# Minibinder mutants against a C2H2-type domain-containing protein from Agaricomycetes

Target sequence: MRVHTGEKPHSCEYPGCTKMFGDSSSLARHRRTHTGKRPYKCEDPLCDKTFTRRTTLTAHMRTHDPSWEPDPNV

Starting minibinder: SLSEEELLEIADDFILGLSELASGGDRLAAEILAEQYLAENPGLAKFARAMEAVRDAYVEDPSLSIDEGFDIFDRVRNQ

Here is the predicted structure of the unmutated complex.
């Protein structure tokens, strides 16, 4: 069983995640994927999309209006 | 001016955003995202080739895992 050669001791502990990594910096990078909050919501009432990042909301809104700008004071 | 480490953290944020948009079926937004990051972070220009490669990969296959996205970026930027 050669699949265990070079074992990766840094396993993600997030529920349901099976990812393992060869060093702690790779694990730390991966953990950023497990954010649960999605505070940024599409302004189109026919669209239910939500986002974890202001930048992804902005790119999404620009598919509707290329000149769309986020509110700098949110 | 941002350090290379700080720029790579912003690039990682970009890749996370690509994965989020692609998995949600928002391919047009994924295509816009690279242009948006480069415009707002001029220091990323030296990684533009790698950023465009990751964007193109997610547009072609929206089911790519985030770890595959990180691997593509790292391979291309180190060429």
């Amino acid at each position: 069983m050669r699949v265990h050669t070079g074992e990766k001791p840094h396993s993600c502990e997030y529920p349901g995640c099976t990812k393992m990594f060869g060093d702690s910096s790779s694990l730390a990078r991966h953990r950023r994927t497990h954010t649960g909050k999605r505070p940024y919501k599409c302004e189109d009432p026919l669209c239910d999309k939500t986002f974890t990042r202001r930048t992804t909301l902005t790119a999404h809104m620009r598919t509707h209006d290329p000149s769309w700008e986020p509110d700098p004071n949110v | 001016s941002l350090s290379e480490e700080e720029l790579l953290e912003i690039a990682d944020d970009f890749i996370l955003g690509l994965s989020e948009l692609a998995s949600g079926g928002d391919r047009l937004a994924a295509e816009i995202l690279a242009e948006q990051y480069l415009a707002e972070n001029p220091g990323l220009a030296k990684f533009a080739r790698a950023m465009e490669a990751v964007r193109d990969a997610y547009v072609e296959d929206p089911s790519l895992s985030i770890d595959e996205g990180f691997d593509i970026f790292d391979r291309v930027r180190n060429q």

All structures and outcomes described here came from model predictions, and none from an experiment.

## Binder position 20 and the neighbouring helices

The first mutant was E20Y+L33Y+D67S. Binder Glu20 had formed a salt bridge with target Arg38, rested against Phe51 and hydrogen-bonded to Thr52 and Thr56. Leu33 had lain against target Thr55, Thr56 and Ala59, and Asp67 had paired with target Lys19. According to the prediction, these mutations made the binder far worse at holding the target. No reliable pose emerged. Removing two acids while adding two bulky rings may have spoiled both charge pairing and fit.

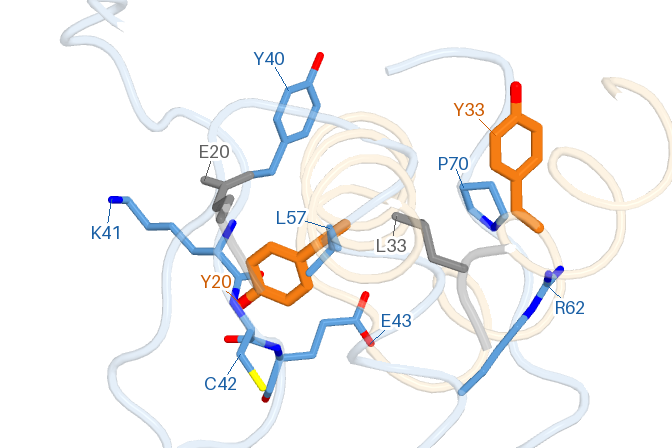
E20Y and L33Y laid onto the earlier design's pose, with old side chains gray, new ones orange and target residues blue, including Tyr40, Leu57 and Arg62. These views use one predicted model apiece and draw its polar contacts as dashes; the discussion ignores those that don't recur across predictions.

E6D+E20D shortened two acids: Glu6, which had no lasting contact with the target, and Glu20, with the contacts just described. The predicted verdict was roughly neutral for binding, and the starting design remained the running best. Asp20 kept only the salt bridge to target Arg38, which suggested that negative charge here mattered more than glutamate's longer reach.

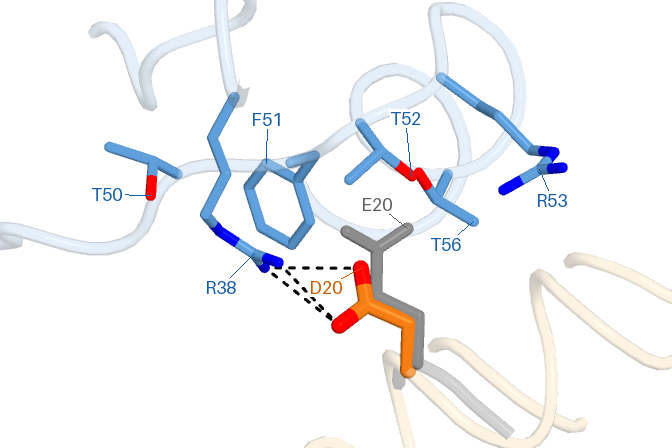
E20D with target Arg38, Phe51, Thr52 and Thr56.

In A29L+I66L, binder Ala29 had sat against target Ala59 and His60, and Ile66 against target Thr33. This mutant was predicted to be a far looser binder than the running best. It could not be placed with confidence. An alanine lying close against a helix often has little room to grow, so Leu29 was a plausible cause, though Leu66 could have contributed.

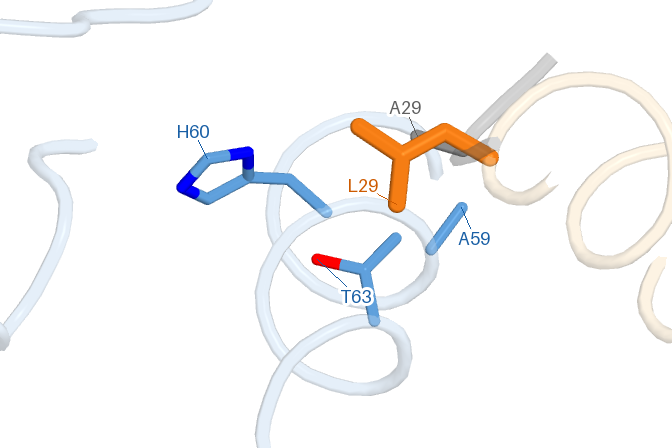
A29L laid onto the earlier design's pose, with target Ala59, His60 and Thr63.

## Around the junction of helices 1 and 2

D26S+I66A replaced Asp26, which had hydrogen-bonded to target His60, and trimmed Ile66 beside target Thr33. When this mutant was modeled, the complex was stabilized, and it became the running best.

Ser26 held no consistent contact in this model, while Ala66 still reached target Thr33 and binder Asp67 gained a hydrogen bond to target His30. Elsewhere, binder Glu20 lost its bond to target Thr56, Leu21 left target Phe51, and Ala29 left target Ala59. The smaller residue at 66 may have let helix 4 settle closer, but neither mutation was tested alone.

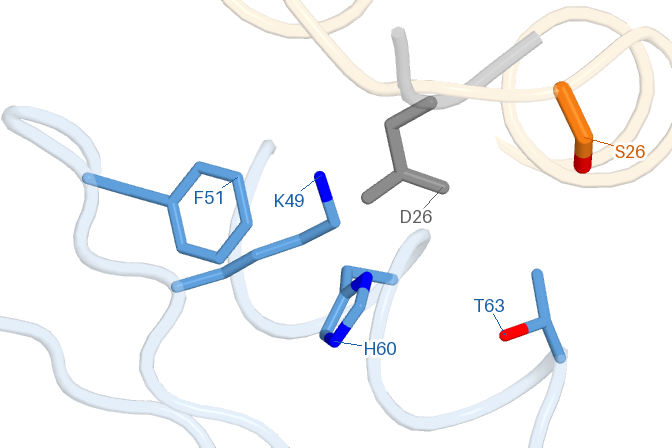
D26S with target Lys49, Phe51, His60 and Thr63.

Next came E9L+G24Q. Binder Glu9 had only grazed target Arg32, as Gly24 had target Lys49. The pair rendered the binder more potent in the prediction and was carried forward. Leu9 remained marginal, but Gln24 lay against target Lys49 and Phe51, and binder Leu21 regained Phe51. Glutamine probably filled space that glycine had left empty, although Leu9 might also have helped by favoring the helix.

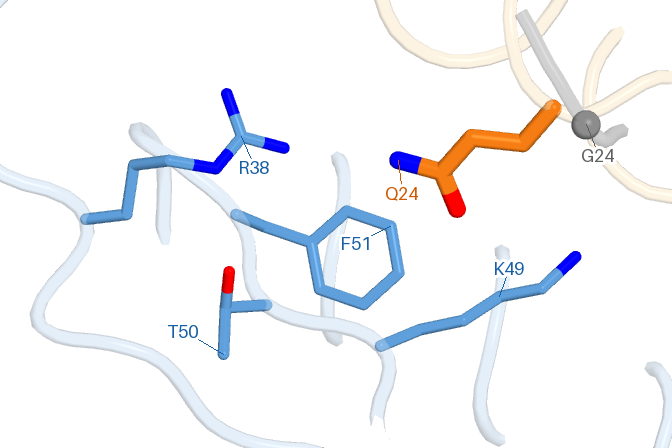
G24Q with target Arg38, Lys49, Thr50 and Phe51.

L21V+F70Y+D74W altered Leu21, which had touched target Phe51 and Thr56, along with Phe70 and Asp74, which had met target Arg29 through packing and a salt bridge, respectively. The model judged this mutant much worse at holding the target.

The binder shifted position. Val21 reached only Thr56, Tyr70 scarcely met Arg29, and Trp74 found no regular partner. Binder Gln24 gained a hydrogen bond to the target Thr50 backbone, but Leu16 and Ala66 left target Thr33, and Asp67 lost target Lys19. Weakening two separate patches at once likely loosened the whole arrangement.

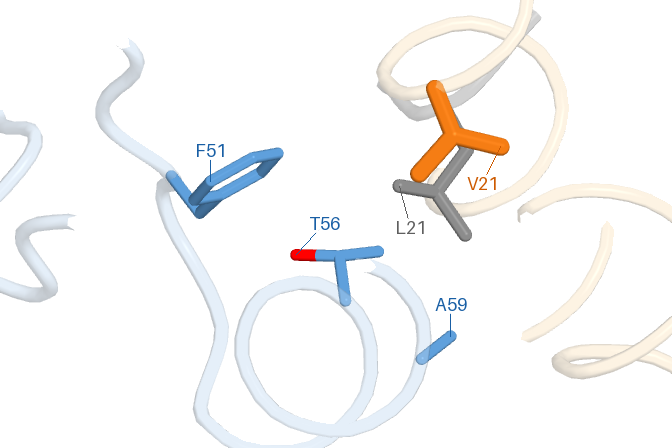
L21V with target Phe51, Thr56 and Ala59.

S19A+D61R changed Ser19 in helix 1 and Asp61 in a loop, neither of which had engaged the target consistently. The computed verdict was stabilizing for binding, and this became the running best. The new residues also stayed off the target, so contacts did not explain the gain. Alanine's preference for helices was one possible contribution.

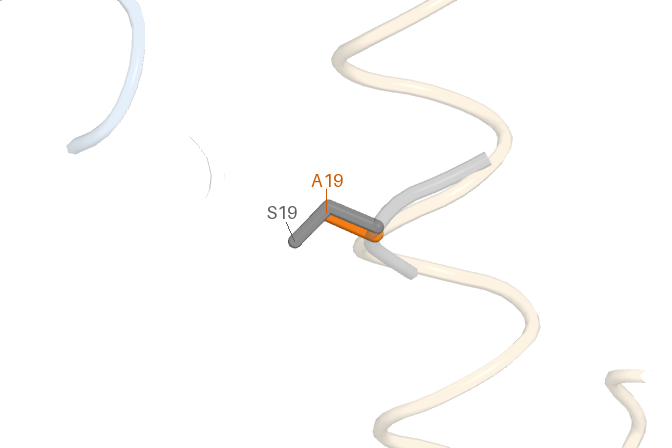
S19A, with no target residue near enough to be drawn.

## The surface facing target Phe51 and Thr56

In the running best, binder Glu20 lay against target Phe51 and Thr52 and hydrogen-bonded to Thr52 and Thr56, while Asp74 paired with target Arg29. With E20K+D74E, the resulting design was expected to bind far more loosely. The model found no dependable pose. Glu74 preserved its charge, whereas Lys20 put a positive charge near target Arg38 and Arg53, making repulsion the likelier explanation.

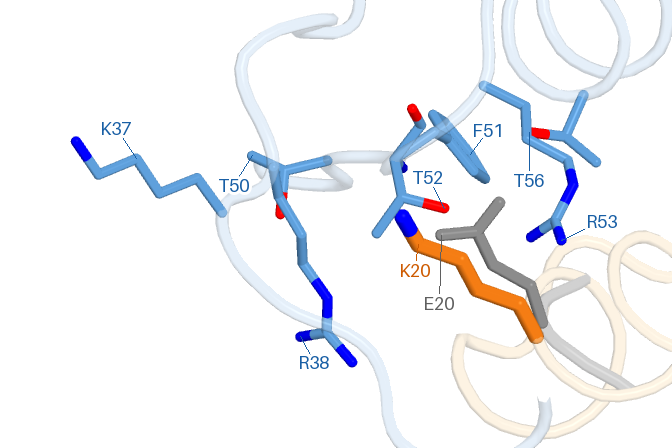
E20K laid onto the earlier design's pose, with target Arg38, Phe51, Thr52, Arg53 and Thr56.

L16I+E20I replaced the same glutamate and also Leu16, which had nestled among target Arg32, Thr33 and Arg53. In the model, the complex was greatly destabilized. Ile16 lost Arg53, and Ile20 touched only Phe51. Binder Ser26, which by then contacted target Lys49 and His60, lost both. New contacts from binder Asp12 to target Arg32 and from Gln24 to target Lys49 did not compensate. Isoleucine lacked the acid apparently favored at 20, and its branching near the backbone may have fitted poorly at 16.

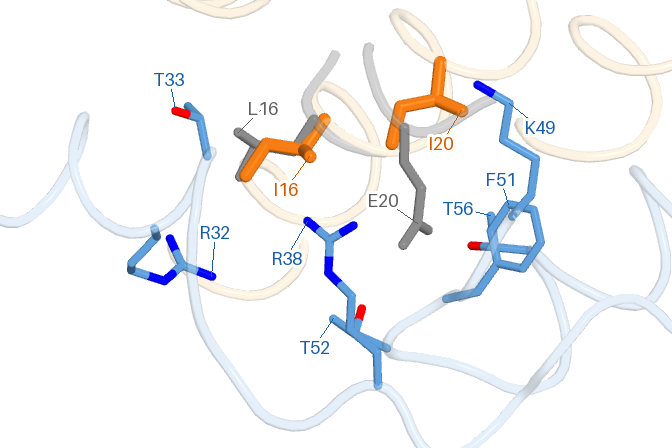
E20I and L16I with target Arg32, Thr33, Arg38, Phe51, Thr52 and Thr56.

A29I+Y37R+D74W changed Ala29, which was again touching target Ala59, Tyr37, which had leaned on and hydrogen-bonded to target Thr55, and Asp74, the partner of target Arg29. These mutations were predicted to make the binder far less potent. No trustworthy pose was obtained. Crowding at binder position 29 and removal of the acid at 74 were both plausible causes, and Arg37 added positive charge toward an already basic target.

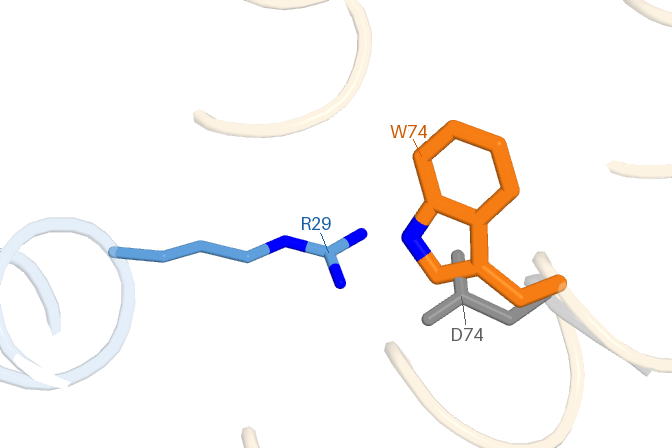
D74W laid onto the earlier design's pose, with target Arg29.

E20W+Q36R removed Glu20 from its site at target Phe51, Thr52 and Thr56. It also replaced Gln36, which had rested on target Thr58 and Ala59 and hydrogen-bonded to Arg62 and to the backbone of Thr55 and Ala59. According to the prediction, the binder became far worse at holding the target. Its placement was uncertain. Tryptophan offered bulk without negative charge, and Arg36 may have been repelled by target Arg62.

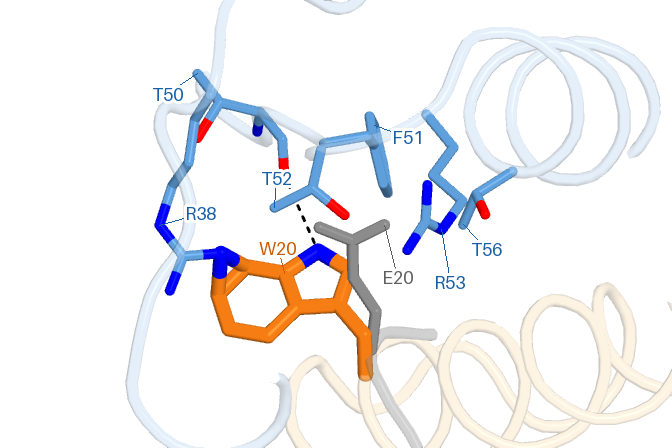
E20W with target Arg38, Phe51, Thr52, Arg53 and Thr56.

L21F+L33Y put rings in place of Leu21, next to target Phe51 and Thr56, and Leu33, next to target Thr55, Thr56 and Ala59. The predicted verdict was strongly destabilizing for binding.

Tyr33 kept the leucine's partners, while Phe21 exchanged Phe51 for Ala59. Binder Asp13 gained packing with target Arg53 and Glu20 a salt bridge to target Arg38. However, Glu20 no longer lay against target Thr52, Gln24 left target Phe51, and Ser26 left target Lys49. The larger side chains probably nudged their neighbours out of place.

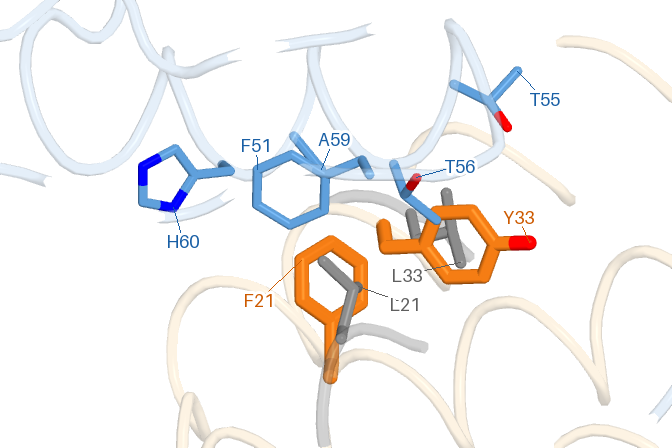
L33Y and L21F with target Phe51, Thr55, Thr56, Ala59 and His60.

## Helix 4 and the central hydrophobic patch

L33E+D74A moved Leu33's site at target Thr55, Thr56 and Ala59 from nonpolar to acidic, and removed Asp74, which had paired with target Arg29. The result was a far looser binder than the running best, as computed. No convincing pose was found. Burying a carboxylate against methyl groups is generally costly, and Ala74 could not form a salt bridge, so either change could have been responsible.

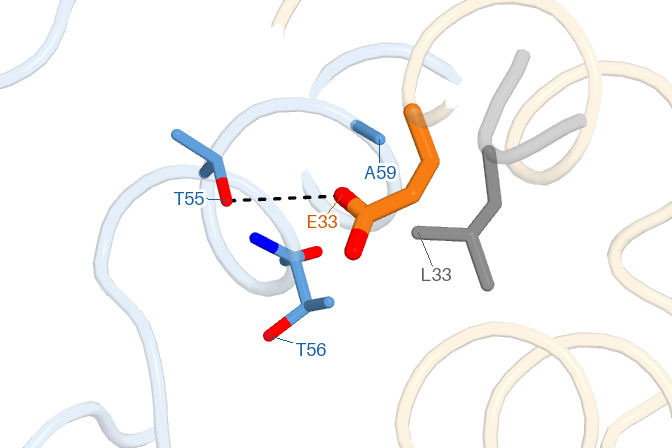
L33E with target Thr55, Thr56 and Ala59.

In L21M+D67L, Leu21 had touched target Phe51 and Thr56, and Asp67 had made a salt bridge to target Lys19 and a hydrogen bond to His30. When these mutations were modeled, the complex was heavily destabilized. Met21 retained both contacts, but Leu67 retained neither. Binder Ser26 lost target Lys49 and His60, while Glu20 gained target Arg38 and Leu28 gained target Thr63. Loss of the acid at 67 seemed the main suspect, though methionine was not cleared.

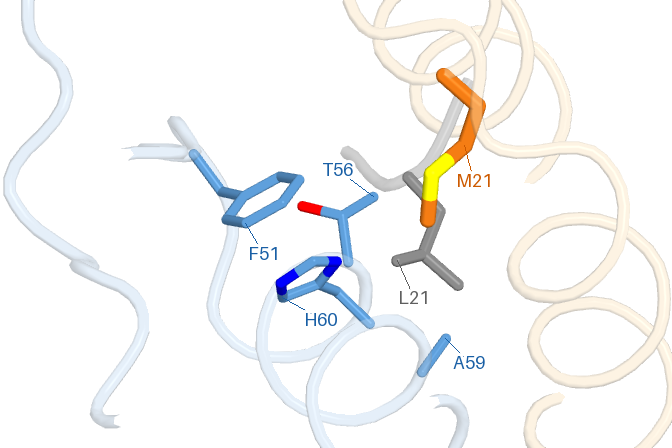
L21M with target Phe51, Thr56, Ala59 and His60.

A29K+Y37H+F70Y altered the binder residues that had touched target Ala59, Thr55 and Arg29, respectively. The prediction showed a far less potent binder. The pose was too uncertain to assign contacts. Like leucine and isoleucine before it, lysine may have been too large for binder position 29, but each of those mutations came with others, and Tyr70 had also appeared in an earlier weakened mutant.

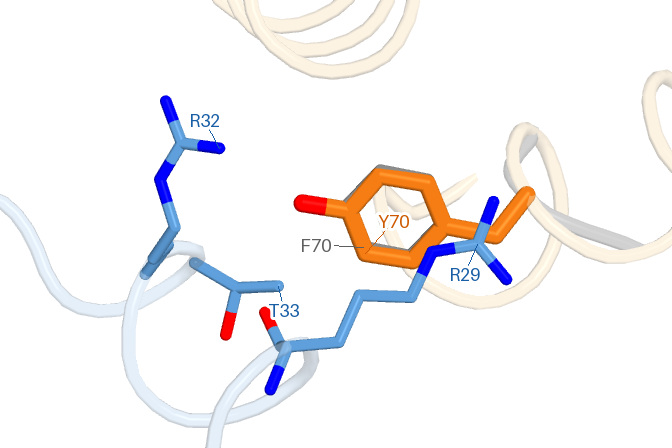
F70Y laid onto the earlier design's pose, with target Arg29, Arg32 and Thr33.

## Across the faces of helices 1 and 2

D12F+Q24V replaced Asp12, which had lain against target Arg29 and formed a salt bridge with it, and Gln24, which had touched target Phe51 and hydrogen-bonded to the Thr50 backbone. The model found the binder much worse at holding the target.

Phe12 still met Arg29, without the charge pair, and Val24 touched only target Lys49. Binder Ser26 lost Lys49, while Glu20 gained target Arg38 and Leu28 gained target Thr63. Nonpolar contact was apparently a poor substitute for the polar interactions removed.

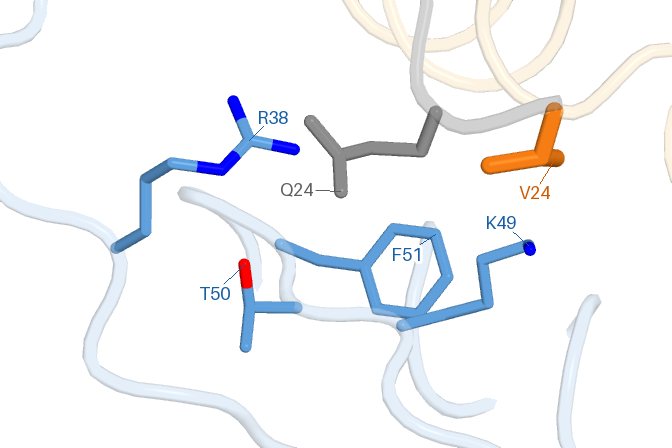
Q24V with target Arg38, Lys49, Thr50 and Phe51.

I10R+E31P+S63K changed Ile10 in helix 1, Glu31 in helix 2 and Ser63 in a loop, none of which had a persistent target contact. The predicted verdict was stabilizing for binding, and the mutant became the running best.

The new residues made no regular contacts either. Binder Glu20 gained packing against target Thr56 and Gln24 against target Arg38, while Tyr37 let go of target Thr55. Proline usually disrupts helices and might have adjusted helix 2, but the contacts gave no clear explanation.

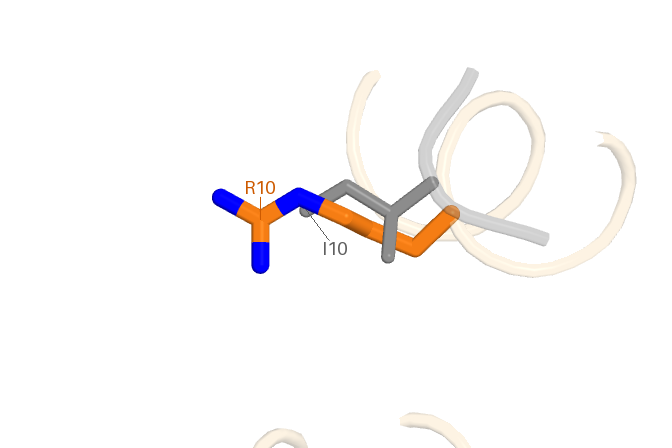
I10R, with no target residue within drawing range.

L16K+S26K introduced lysines at Leu16, which had sat among target Arg32, Thr33 and Arg53, and at Ser26, which had touched target Lys49 and His60 and hydrogen-bonded to the latter. This mutant was predicted to bind far more loosely than the running best. It had no well-defined pose. Both lysines would have faced basic target residues, so repulsion was a likely cause.

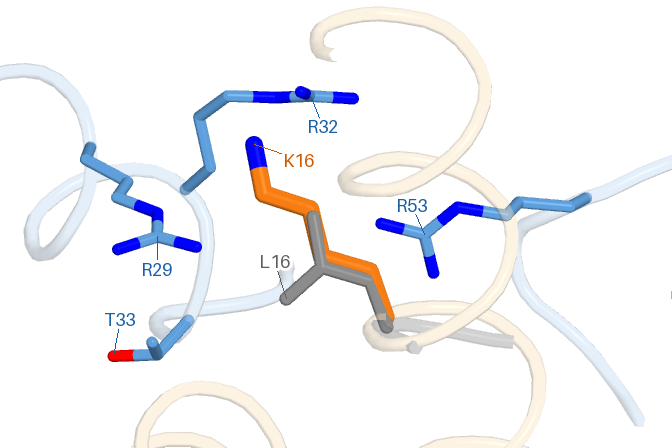
L16K laid onto the earlier design's pose, with target Arg29, Arg32, Thr33 and Arg53.

L33D+D67S replaced Leu33, against target Thr55, Thr56 and Ala59, and Asp67, the partner of target Lys19 and His30. In the model, the complex was severely destabilized. The binder could not be positioned reliably. Aspartate probably suited the nonpolar patch poorly, and serine could not keep the salt bridge, though their effects were not separated.

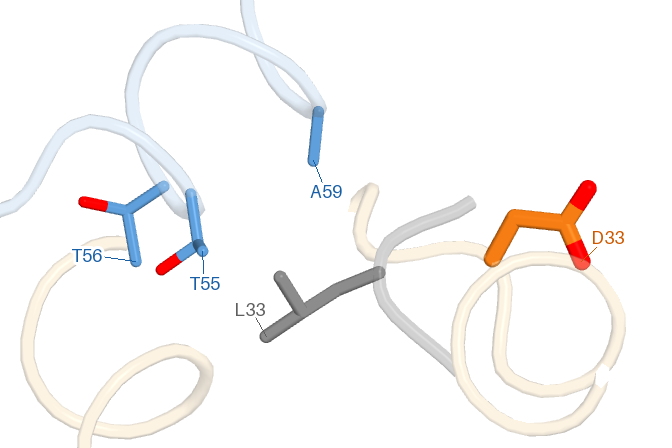
L33D laid onto the earlier design's pose, with target Thr55, Thr56 and Ala59.

## What the target wants from a binder

The best design overall carried E9L+I10R+S19A+G24Q+D26S+E31P+D61R+S63K+I66A. It was predicted to bind far better than the starting design, with a confidently modeled interface.

Final minibinder: SLSEEELLLRADDFILGLAELASQGSRLAAPILAEQYLAENPGLAKFARAMEAVRDAYVERPKLSADEGFDIFDRVRNQ

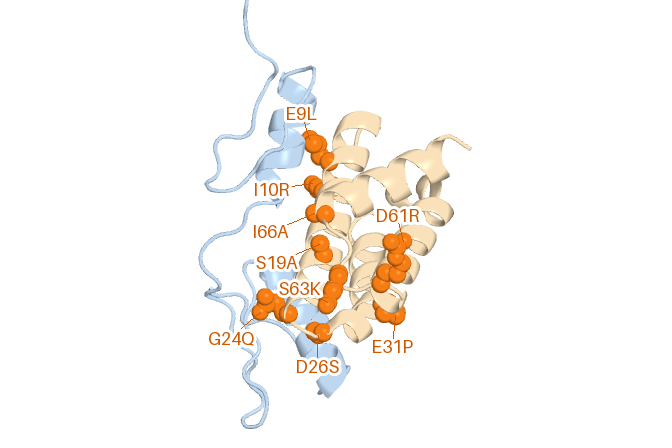
The whole final complex, with the target pale blue, the binder pale orange and side chains that differ from the start as orange spheres.

The predictions favored acids opposite the target's basic residues. In the final design, binder Asp12 and Asp74 paired with target Arg29, Asp13 with target Arg32 and Arg53, and Asp67 with target Lys19 and His30. Binder Glu20 paired with target Arg53 and hydrogen-bonded to Thr52 and Thr56. Aspartate did about as well at 20 in an early mutant, whereas every mutant with a non-acidic residue there fared far worse.

Between these charges, the predictions favored closely fitted nonpolar side chains: Leu16 at target Arg32, Thr33 and Arg53, Leu21 at target Phe51 and Thr56, and Leu33 at target Thr55, Thr56 and Ala59. Binder Phe70 covered target Arg29 and Thr33, and Ile32, never varied, covered target Ala59, Arg62 and Thr63. Alanine suited binder positions 29 and 66. Neutral polar residues completed the interface, with Gln24 at target Arg38 and Phe51, Ser26 at target Lys49 and His60, and Gln36 bonding to target Arg62 and the nearby backbone.

The predictions disfavored removing the interface acids, placing lysine or arginine opposite basic target residues, enlarging binder position 29, and putting rings or charges in place of the interface leucines. Positive charge was tolerated at binder positions 10, 61 and 63, away from the target. Because every mutant combined several mutations, these preferences remain inferences about individual positions.